Biochemist: The target is Ribonuclease VapC, from Acidobacteriota, whose sequence is: MAEHAEVLVDSSVWVDYFNGEDEAVERLNFLIHGARILVCGQIRQEVLQGSRDEKAFAKVEKQMALWESIPEEPADFTEAAHLFARLRWKGMTIPPSDCLIAAVAIRKNLLLYTSDADFDEIPRLRRYKP
The starting binder, a nanobody, with each chain numbered sequentially, is: QVQLQESGGGLVQPGGSLRLSCAASGRTDEIISMSWFRQAPGKEREFVATAPYDGDRTFYADSVQGRFTVSRDNAKNTVYLQMNSLKPEDTAVYYCAILMVIDPFDFERYWGQGTQVTVSS

Predicted complex (target, then binder):
């Protein structure tokens, strides 16, 4: 089903991959051979900011640059604000950065591949199931 | 370790067609995908189309969707780009690229030398 997918790969998956987690390595390697892999600016920041030193930062930056970028647009920030507010009105608090990633995925009709359960609460967000 | 040879560029009138090809030689058993990019004068290199290694799946930039078709001939390690309904905006140097696995956590993209496509009256 998802083999034909255009997939926005969230920072949680990239972090697990670069840490050598067996399941993440296996699943992402399978996905890259059959799908269009995308990242947005928020995901790039989240992956890079976790680097332990300058050498690690440079290596990760080079690897992340290989993947196609979907730039955030002003409408994404407005939609992220709506998502955040609507969830908060229901008594749920989801990080603003997750709302932004979700807004990009929704606008571009992408599947979001993530191991972060926060995204389960976001309506209309399509998920890649490995 | 991998050599890429593009061909098929040229001058064509608006509405016309061209077919680009790119043959990969050398070490080709680690290829993840074969892709086309383009660069117009004064612009950044941009994604056009990709043919991932697994199956018949192909992906396109929005600007070329429905006009361009990428395909692969695995026996020849060759990727093709069929370009139909060409517009002046398609004028660029077209680059073949391959994405390869170097080791489990390291990837590398290799580029061909490029072939010029010019769409004008």
């Amino acid at each position: 089903m998802a083999e034909h997918a255009e997939v926005l790969v969230d920072s949680s998956v990239w972090v697990d991959y670069f840490n050598g987690e067996d399941e993440a390595v296996e699943r992402l390697n399978f996905l890259i051979h059959g799908a269009r892999i995308l990242v947005c600016g928020q995901i790039r920041q989240e992956v890079l900011q976790g680097s332990r030193d300058e050498k690690a930062f440079a290596k990760v930056e080079k690897q992340m640059a290989l993947w196609e970028s979907i730039p955030e647009e002003p409408a994404d920030f407005t939609e992220a604000a709506h998502l955040f507010a609507r969830l908060r009105w229901k008594g749920m608090t989801i990080p603003p950065s997750d709302c932004l990633i979700a807004a990009v995925a929704i606008r571009k009709n992408l599947l979001l591949y993530t191991s972060d359960a926060d995204f389960d609460e976001i309506p209309r967000l399509r998920r890649y199931k490995p | 370790q991998v050599q890429l040879q593009e061909s098929g560029g040229g001058l064509v009138q608006p509405g016309g067609s061209l077919r680009l090809s790119c043959a990969a030689s050398g070490r080709t058993d680690e290829i993840i995908s074969m892709s086309w990019f383009r660069q117009a004068p004064g612009k950044e290199r941009e994604f056009v189309a990709t043919a991932p290694y697994d199956g018949d799946r192909t992906f396109y930039a929005d600007s070329v969707q429905g006009r361009f078709t990428v395909s692969r001939d695995n026996a020849k390690n060759t990727v093709y780009l069929q370009m139909n309904s060409l517009k002046p905006e398609d004028t660029a140097v077209y680059y073949c690229a391959i994405l390869m696995v170097i080791d489990p956590f390291d990837f590398e993209r290799y580029w061909g030398q490029g072939t010029q496509v010019t769409v004008s009256s």
All structures here are computed, and the shifts in binding we discuss are a model's predictions, not laboratory observations. Take first the variant that combines I32->V in CDR1, R57->L in CDR2 and D106->Y in CDR3. Is the effect on affinity positive, negative, or null?

Structural biologist: Negative, by prediction. The mutations trim one hydrophobic side chain, swap a positive charge for a greasy leucine, and swap a negative charge for an aromatic ring. The model can't place either the start or this variant confidently on the target, so no contact explains the drop, and the three mutations can't be separated. The start remains the incumbent.

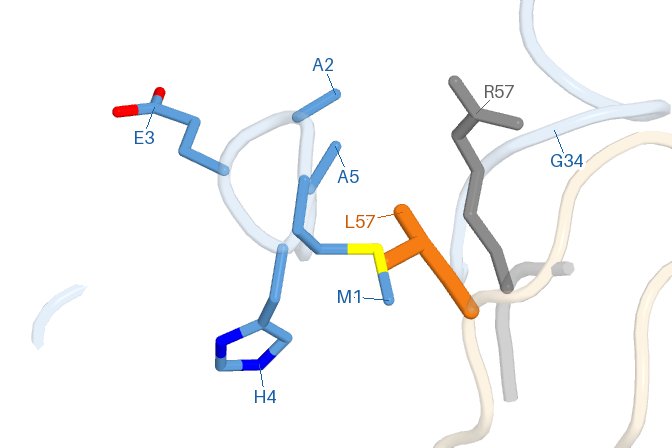
Close-up of R57->L, with the old side chain in gray, the new one in orange and target residues M1, A2, E3, H4, A5 and G34 in blue. Each close-up shows one of several predicted models, with close polar atoms joined by dashes; the text follows the consensus of the predictions, so the two can differ.

Biochemist: With respect to the target, is the variant carrying D54->P in CDR2, plus L99->Y and R109->K in CDR3, predicted to be an improvement on the incumbent?

Structural biologist: No, a predicted step backward. Proline removes a charge at 54, tyrosine brings a polar ring to 99, and lysine keeps the positive charge at 109. Again neither binder has a trustworthy placement, so the contacts can't say which mutation hurts. The start stays.

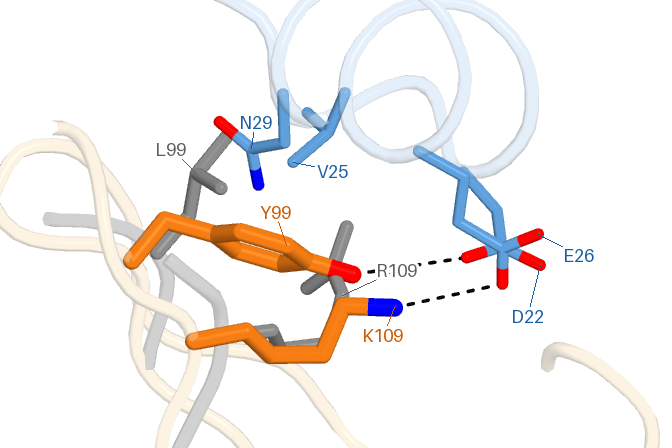
Close-up of L99->Y and R109->K, with the old binder laid onto the new pose and target residues D22, V25, E26 and N29 drawn.

Biochemist: Next, P52->Y and D54->E in CDR2, with F107->Y in CDR3. Does this combination disrupt the binder's association with the target?

Structural biologist: No, association is predicted to be promoted, and now there is a confident pose to read. The binder's Y52 lies against the target's H33 and G34 and hydrogen-bonds to the backbone of A35. Its Y107 sits against I32 and H33 on a target helix, hydrogen-bonds to N29, and makes a backbone hydrogen bond to Q63. E54 keeps the negative charge but holds no steady contact. Tyrosine probably suits both sites because it offers a ring and a polar group together, though the three mutations arrive as a set and the credit can't be divided. All three are carried forward.

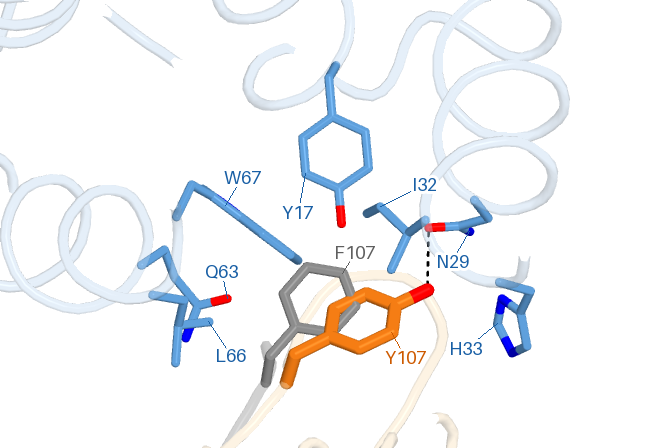
Close-up of F107->Y, with target residues Y17, N29, I32, H33, Q63, L66 and W67 drawn.

Biochemist: On that new incumbent, D106->H in CDR3 stands alone. Is its effect on affinity positive, negative, or null?

Structural biologist: Positive, by prediction. That is surprising from the contacts: D106 hydrogen-bonds to the target's Q63, whereas H106 only grazes Q63 and Y17. The mutation also removes a negative charge, but nothing in the contacts shows why that would help, so the gain is unexplained. H106 joins the incumbent.

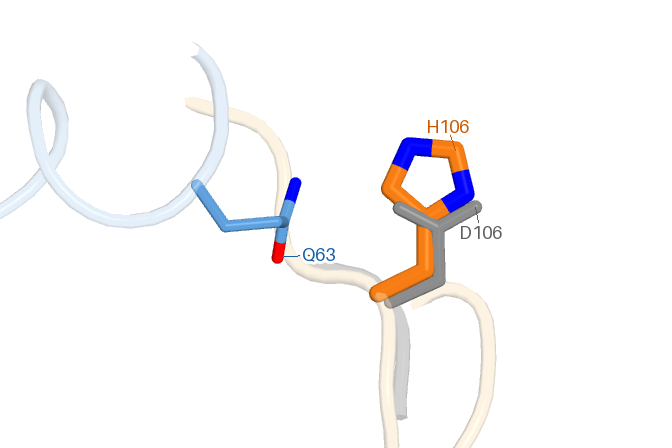
Close-up of D106->H, with target residue Q63 drawn.

Biochemist: Now I32->L in CDR1 together with P104->L in CDR3. Is this variant predicted to be an improvement on the incumbent?

Structural biologist: No, a large step backward in the predictions, and the confident pose disappears. In the incumbent, the binder's I32 rests on the target's H33, while P104 makes backbone hydrogen bonds to Y17 and N29. Leucine is about as greasy as either residue it replaces, so lost hydrophobicity is not an obvious cause. One possibility is that leucine leaves the loop's backbone less restrained than proline does, but the pair can't be split. Both mutations are dropped.

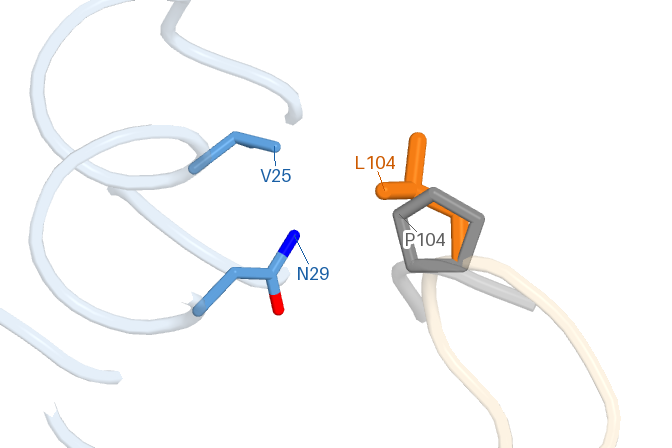
Close-up of P104->L, with target residues V25 and N29 drawn.

Biochemist: Keep I32->L, but pair it with Y107->L in CDR3. Does that disrupt the binder's association with the target?

Structural biologist: Yes, association is predicted to be badly disrupted, again with no reliable pose. What is at stake is Y107's hydrogen bond to N29, its packing against the target's I32, H33 and W67, and its backbone hydrogen bond to Q63. Leucine has neither an aromatic ring nor a polar group, which likely contributes. I32->L is present too, so the blame is shared. The incumbent is unchanged.

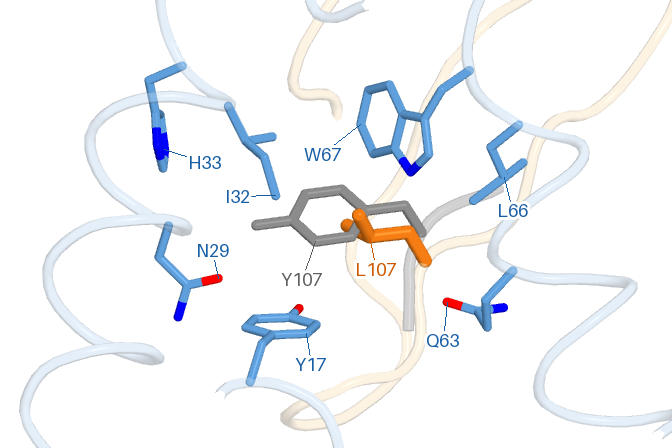
Close-up of Y107->L, with target residues Y17, N29, I32, H33, Q63, L66 and W67 drawn.

Biochemist: Add V101->L, also in CDR3, to that same pair, I32->L and Y107->L. Is the effect on affinity positive, negative, or null?

Structural biologist: Strongly negative, by prediction, and the pose is lost here as well. V101 normally packs against the target's H33. Leucine there is larger but still hydrophobic, and it does not rescue the other two mutations. Whether it does harm of its own can't be told. None of the three is kept.

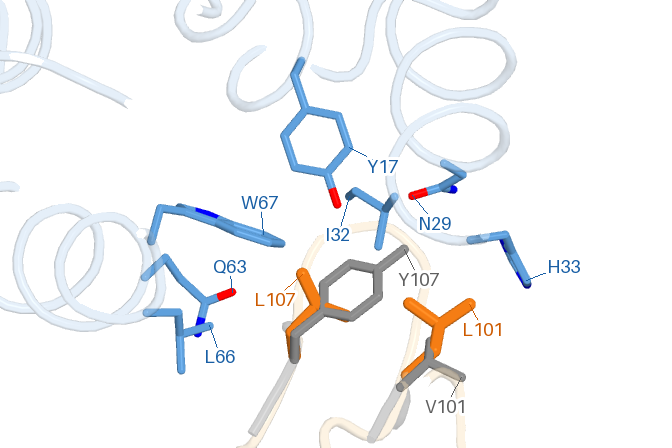
Close-up of Y107->L and V101->L, with target residues Y17, N29, I32, H33, Q63, L66 and W67 drawn.

Biochemist: What about R109->K in CDR3, by itself? Is this variant predicted to be an improvement on the incumbent?

Structural biologist: No, a step backward, according to the model. Yet the listed contact survives: arginine and lysine both hydrogen-bond to the backbone of the target's L66, and both are positively charged. The contacts therefore don't explain the loss. R109 stays in the incumbent.

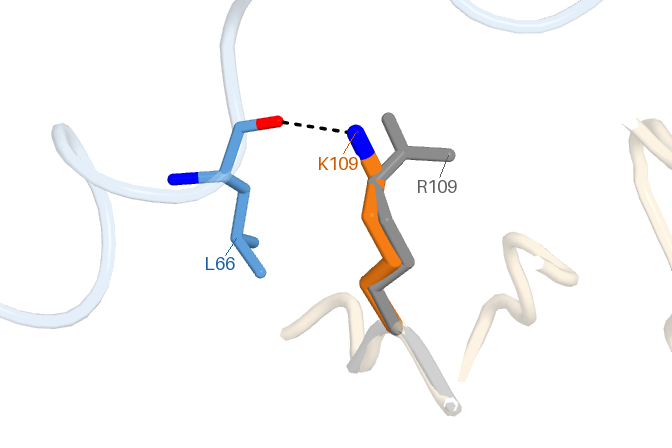
Close-up of R109->K, with target residue L66 drawn.

Biochemist: Then T58->N in CDR2, another single mutation. Does it disrupt the binder's association with the target?

Structural biologist: No, association is predicted to be essentially unaffected. Both T58 and N58 merely brush the target's H4. One small polar side chain replaces another at the margin of the contact, so a null result is reasonable. The incumbent keeps T58.

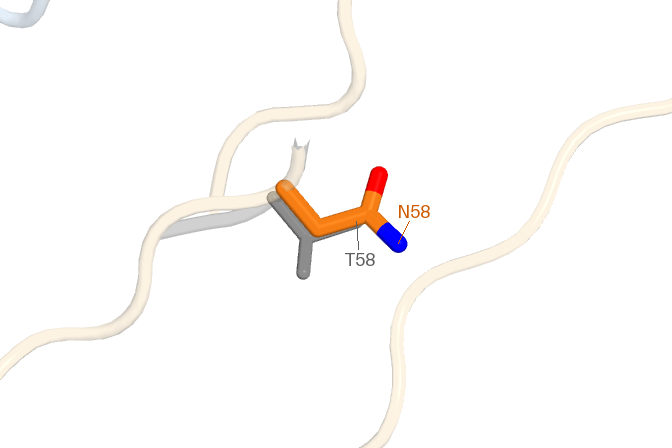
Close-up of T58->N, where no target residue is close enough to be drawn.

Biochemist: Consider F59->I in CDR2 along with R109->K in CDR3. Is the effect on affinity positive, negative, or null?

Structural biologist: Positive, by prediction. F59 spreads over the target's H4, A5, E6, A35 and R36; I59 keeps A5, A35 and R36 and gives up the other two. K109 retains the hydrogen bond to the backbone of L66. Elsewhere, the binder's F37 now packs on E68, and Y52 gains a hydrogen bond to the backbone of R36. Since R109->K alone is predicted to weaken this same incumbent, the gain depends on F59->I. A compact aliphatic side chain may simply fit better beside the two alanines. Both mutations are carried forward.

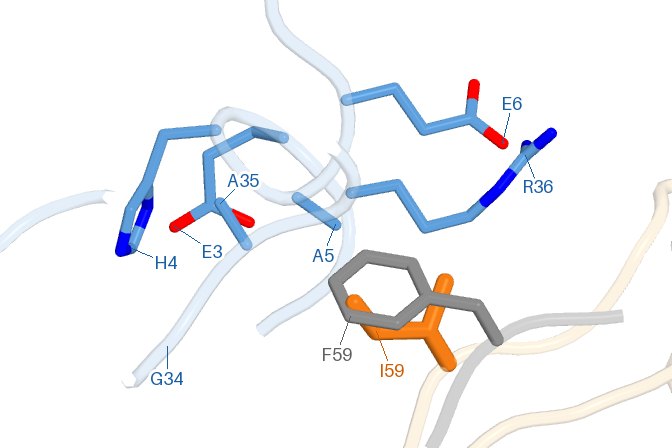
Close-up of F59->I, with target residues E3, H4, A5, E6, G34, A35 and R36 drawn.

Biochemist: From there, I32->A in CDR1, R57->P in CDR2 and L99->I in CDR3. Is this variant predicted to be an improvement on the incumbent?

Structural biologist: No, a predicted step backward. A32 still touches the target's I32 and H33, and I99 keeps L99's contact with W67 while adding I32. The clearest loss is at 57: R57 hydrogen-bonds to the backbone of M1 and G34, while P57 only packs on H4. Proline's side chain can't form hydrogen bonds, which may explain part of the drop. The binder's E30 gains a hydrogen bond to H33, but its F105 loses Y17. The set can't be untangled, and the incumbent stands.

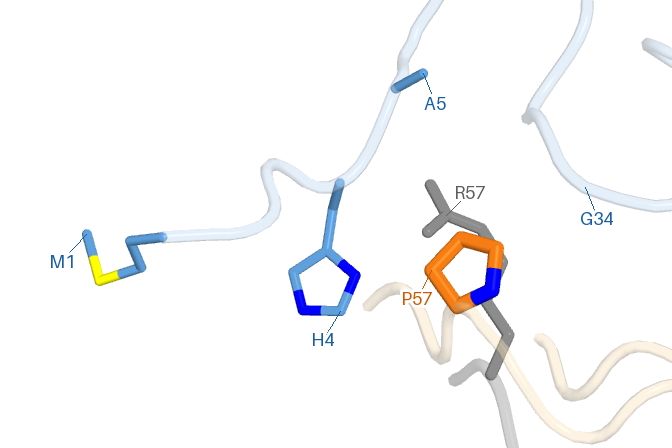
Close-up of R57->P, with target residues M1, H4, A5 and G34 drawn.

Biochemist: R57->Q and I59->A in CDR2, with F105->S in CDR3. Does this combination disrupt the binder's association with the target?

Structural biologist: Yes, association is predicted to be disrupted. Q57 loses the hydrogen bonds to M1 and G34 and packs on H4 instead. A59 also shifts to H4, leaving A5, A35 and R36. F105 packs on Y17, G20 and V25, whereas S105 only skims Y17, V25 and Q63. Two of the three mutations shrink a hydrophobic side chain, so reduced greasy contact is a likely factor, though no single mutation can be blamed. All are discarded.

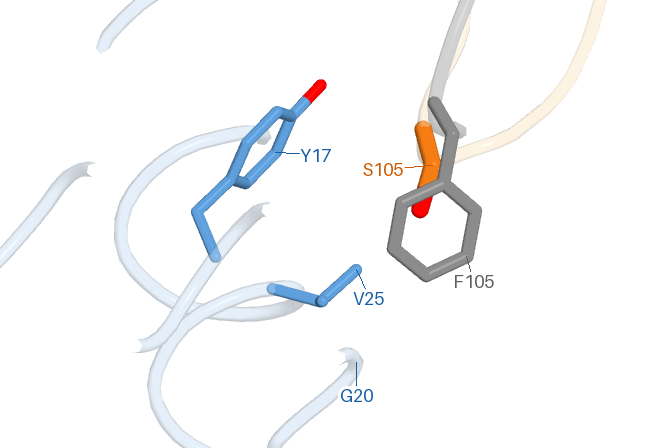
Close-up of F105->S, with target residues Y17, G20 and V25 drawn.

Biochemist: Y52->N in CDR2 and Y107->W in CDR3: is the effect on affinity positive, negative, or null?

Structural biologist: Strongly negative, by prediction. N52 barely reaches H33, losing Y52's packing on G34 and A35 and its hydrogen bonds to the backbone of A35 and R36. W107 actually touches more of the target, namely W14, Y17, F18, I32, L66 and W67, and keeps the backbone hydrogen bond to Q63. It loses the one to N29, however, and P104's backbone hydrogen bond to N29 goes too. Extra aromatic surface evidently doesn't make up for the combined losses. The incumbent holds.

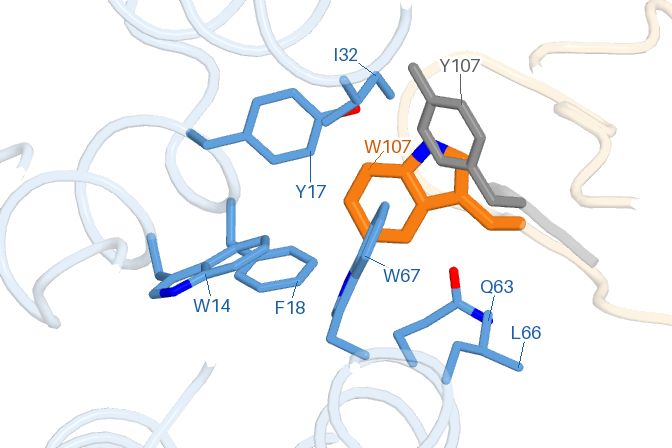
Close-up of Y107->W, with target residues W14, Y17, F18, I32, Q63, L66 and W67 drawn.

Biochemist: R57->Q and I59->Q in CDR2, plus Y107->V in CDR3. Is this variant predicted to be an improvement on the incumbent?

Structural biologist: No, a large step backward in the predictions, with the confident pose gone. The mutations put a polar side chain where I59 packs on A5, A35 and R36, remove the charge of R57, and strip the ring and polar group from Y107. Any of these could plausibly hurt, and together they leave nothing to apportion. None is kept.

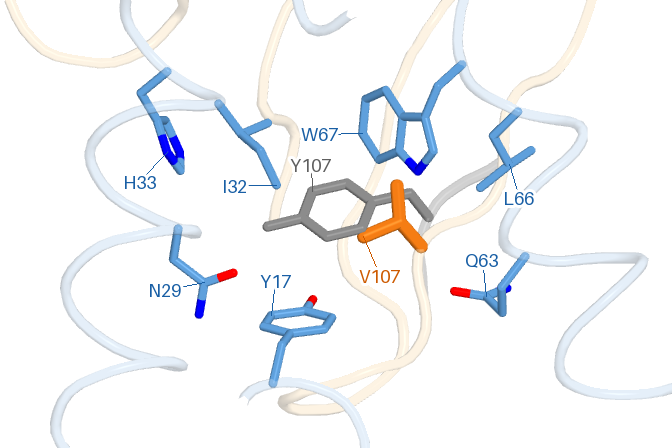
Close-up of Y107->V, with target residues Y17, N29, I32, H33, Q63, L66 and W67 drawn.

Biochemist: And R57->S in CDR2 with P104->M in CDR3? Does that disrupt the binder's association with the target?

Structural biologist: Yes, association is predicted to be disrupted. S57 only brushes G34, without R57's hydrogen bonds to the backbone of M1 and G34; serine is polar but probably too short. M104 has no steady contact, so P104's backbone hydrogen bonds to Y17 and N29 are missing. E54 gains packing on H33, which doesn't offset the losses. The two mutations can't be weighed separately, and the incumbent is unchanged.

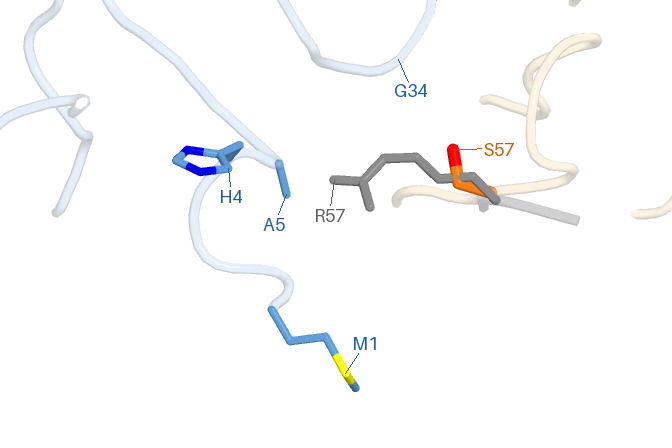
Close-up of R57->S, with target residues M1, H4, A5 and G34 drawn.

Biochemist: Which design finishes as the best, then?

Structural biologist: The one that gained F59->I and R109->K, on top of P52->Y, D54->E, F107->Y and D106->H. It is predicted to bind far better than the start, with a confident modelled interface. Its sequence is: QVQLQESGGGLVQPGGSLRLSCAASGRTDEIISMSWFRQAPGKEREFVATAYYEGDRTIYADSVQGRFTVSRDNAKNTVYLQMNSLKPEDTAVYYCAILMVIDPFHYEKYWGQGTQVTVSS

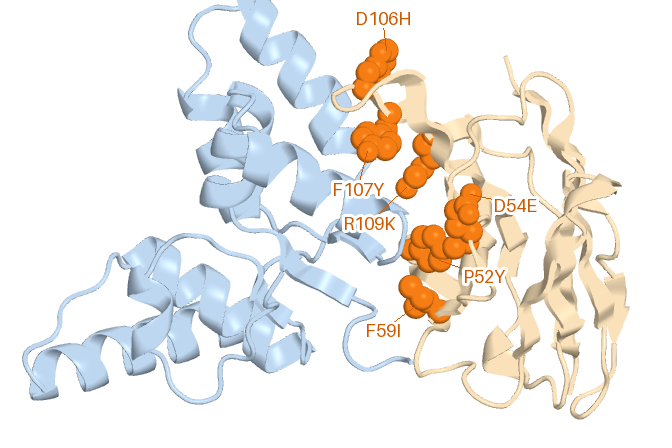
The whole final complex, with the target in pale blue, the binder in pale orange and the side chains that differ from the start as orange spheres.

Biochemist: What does this target want from a binder?

Structural biologist: The predictions favor tyrosine at 107, facing N29, I32 and W67: leucine, valine and tryptophan all appear in variants that fall far behind, though always with other mutations. They favor tyrosine at 52, against H33, G34 and A35, where asparagine loses most of the contact. At 57 they favor arginine, long and able to hydrogen-bond to the backbone of M1 and G34; proline, glutamine and serine each lose those bonds, in company with other changes.

At 59, a mid-sized aliphatic side chain looks best beside A5 and A35. Phenylalanine is workable, while alanine and glutamine occur only in losing combinations. P104 is worth keeping for its backbone hydrogen bonds, and F105 for its packing on Y17, G20 and V25, again with shared evidence. Hydrophobic residues at 32 and 99 also belong to the interface, but their replacements are never tested alone.

Some positions resist simple rules. Histidine beats aspartate at 106 for no visible reason. Lysine at 109 is predicted to hurt beside F59, yet it sits in the best design beside I59. Position 58 seems indifferent to threonine or asparagine. What the predictions advise against is trading the tyrosines or R57 for side chains that can't make the same contacts, and judging a mutation by its number of contacts alone.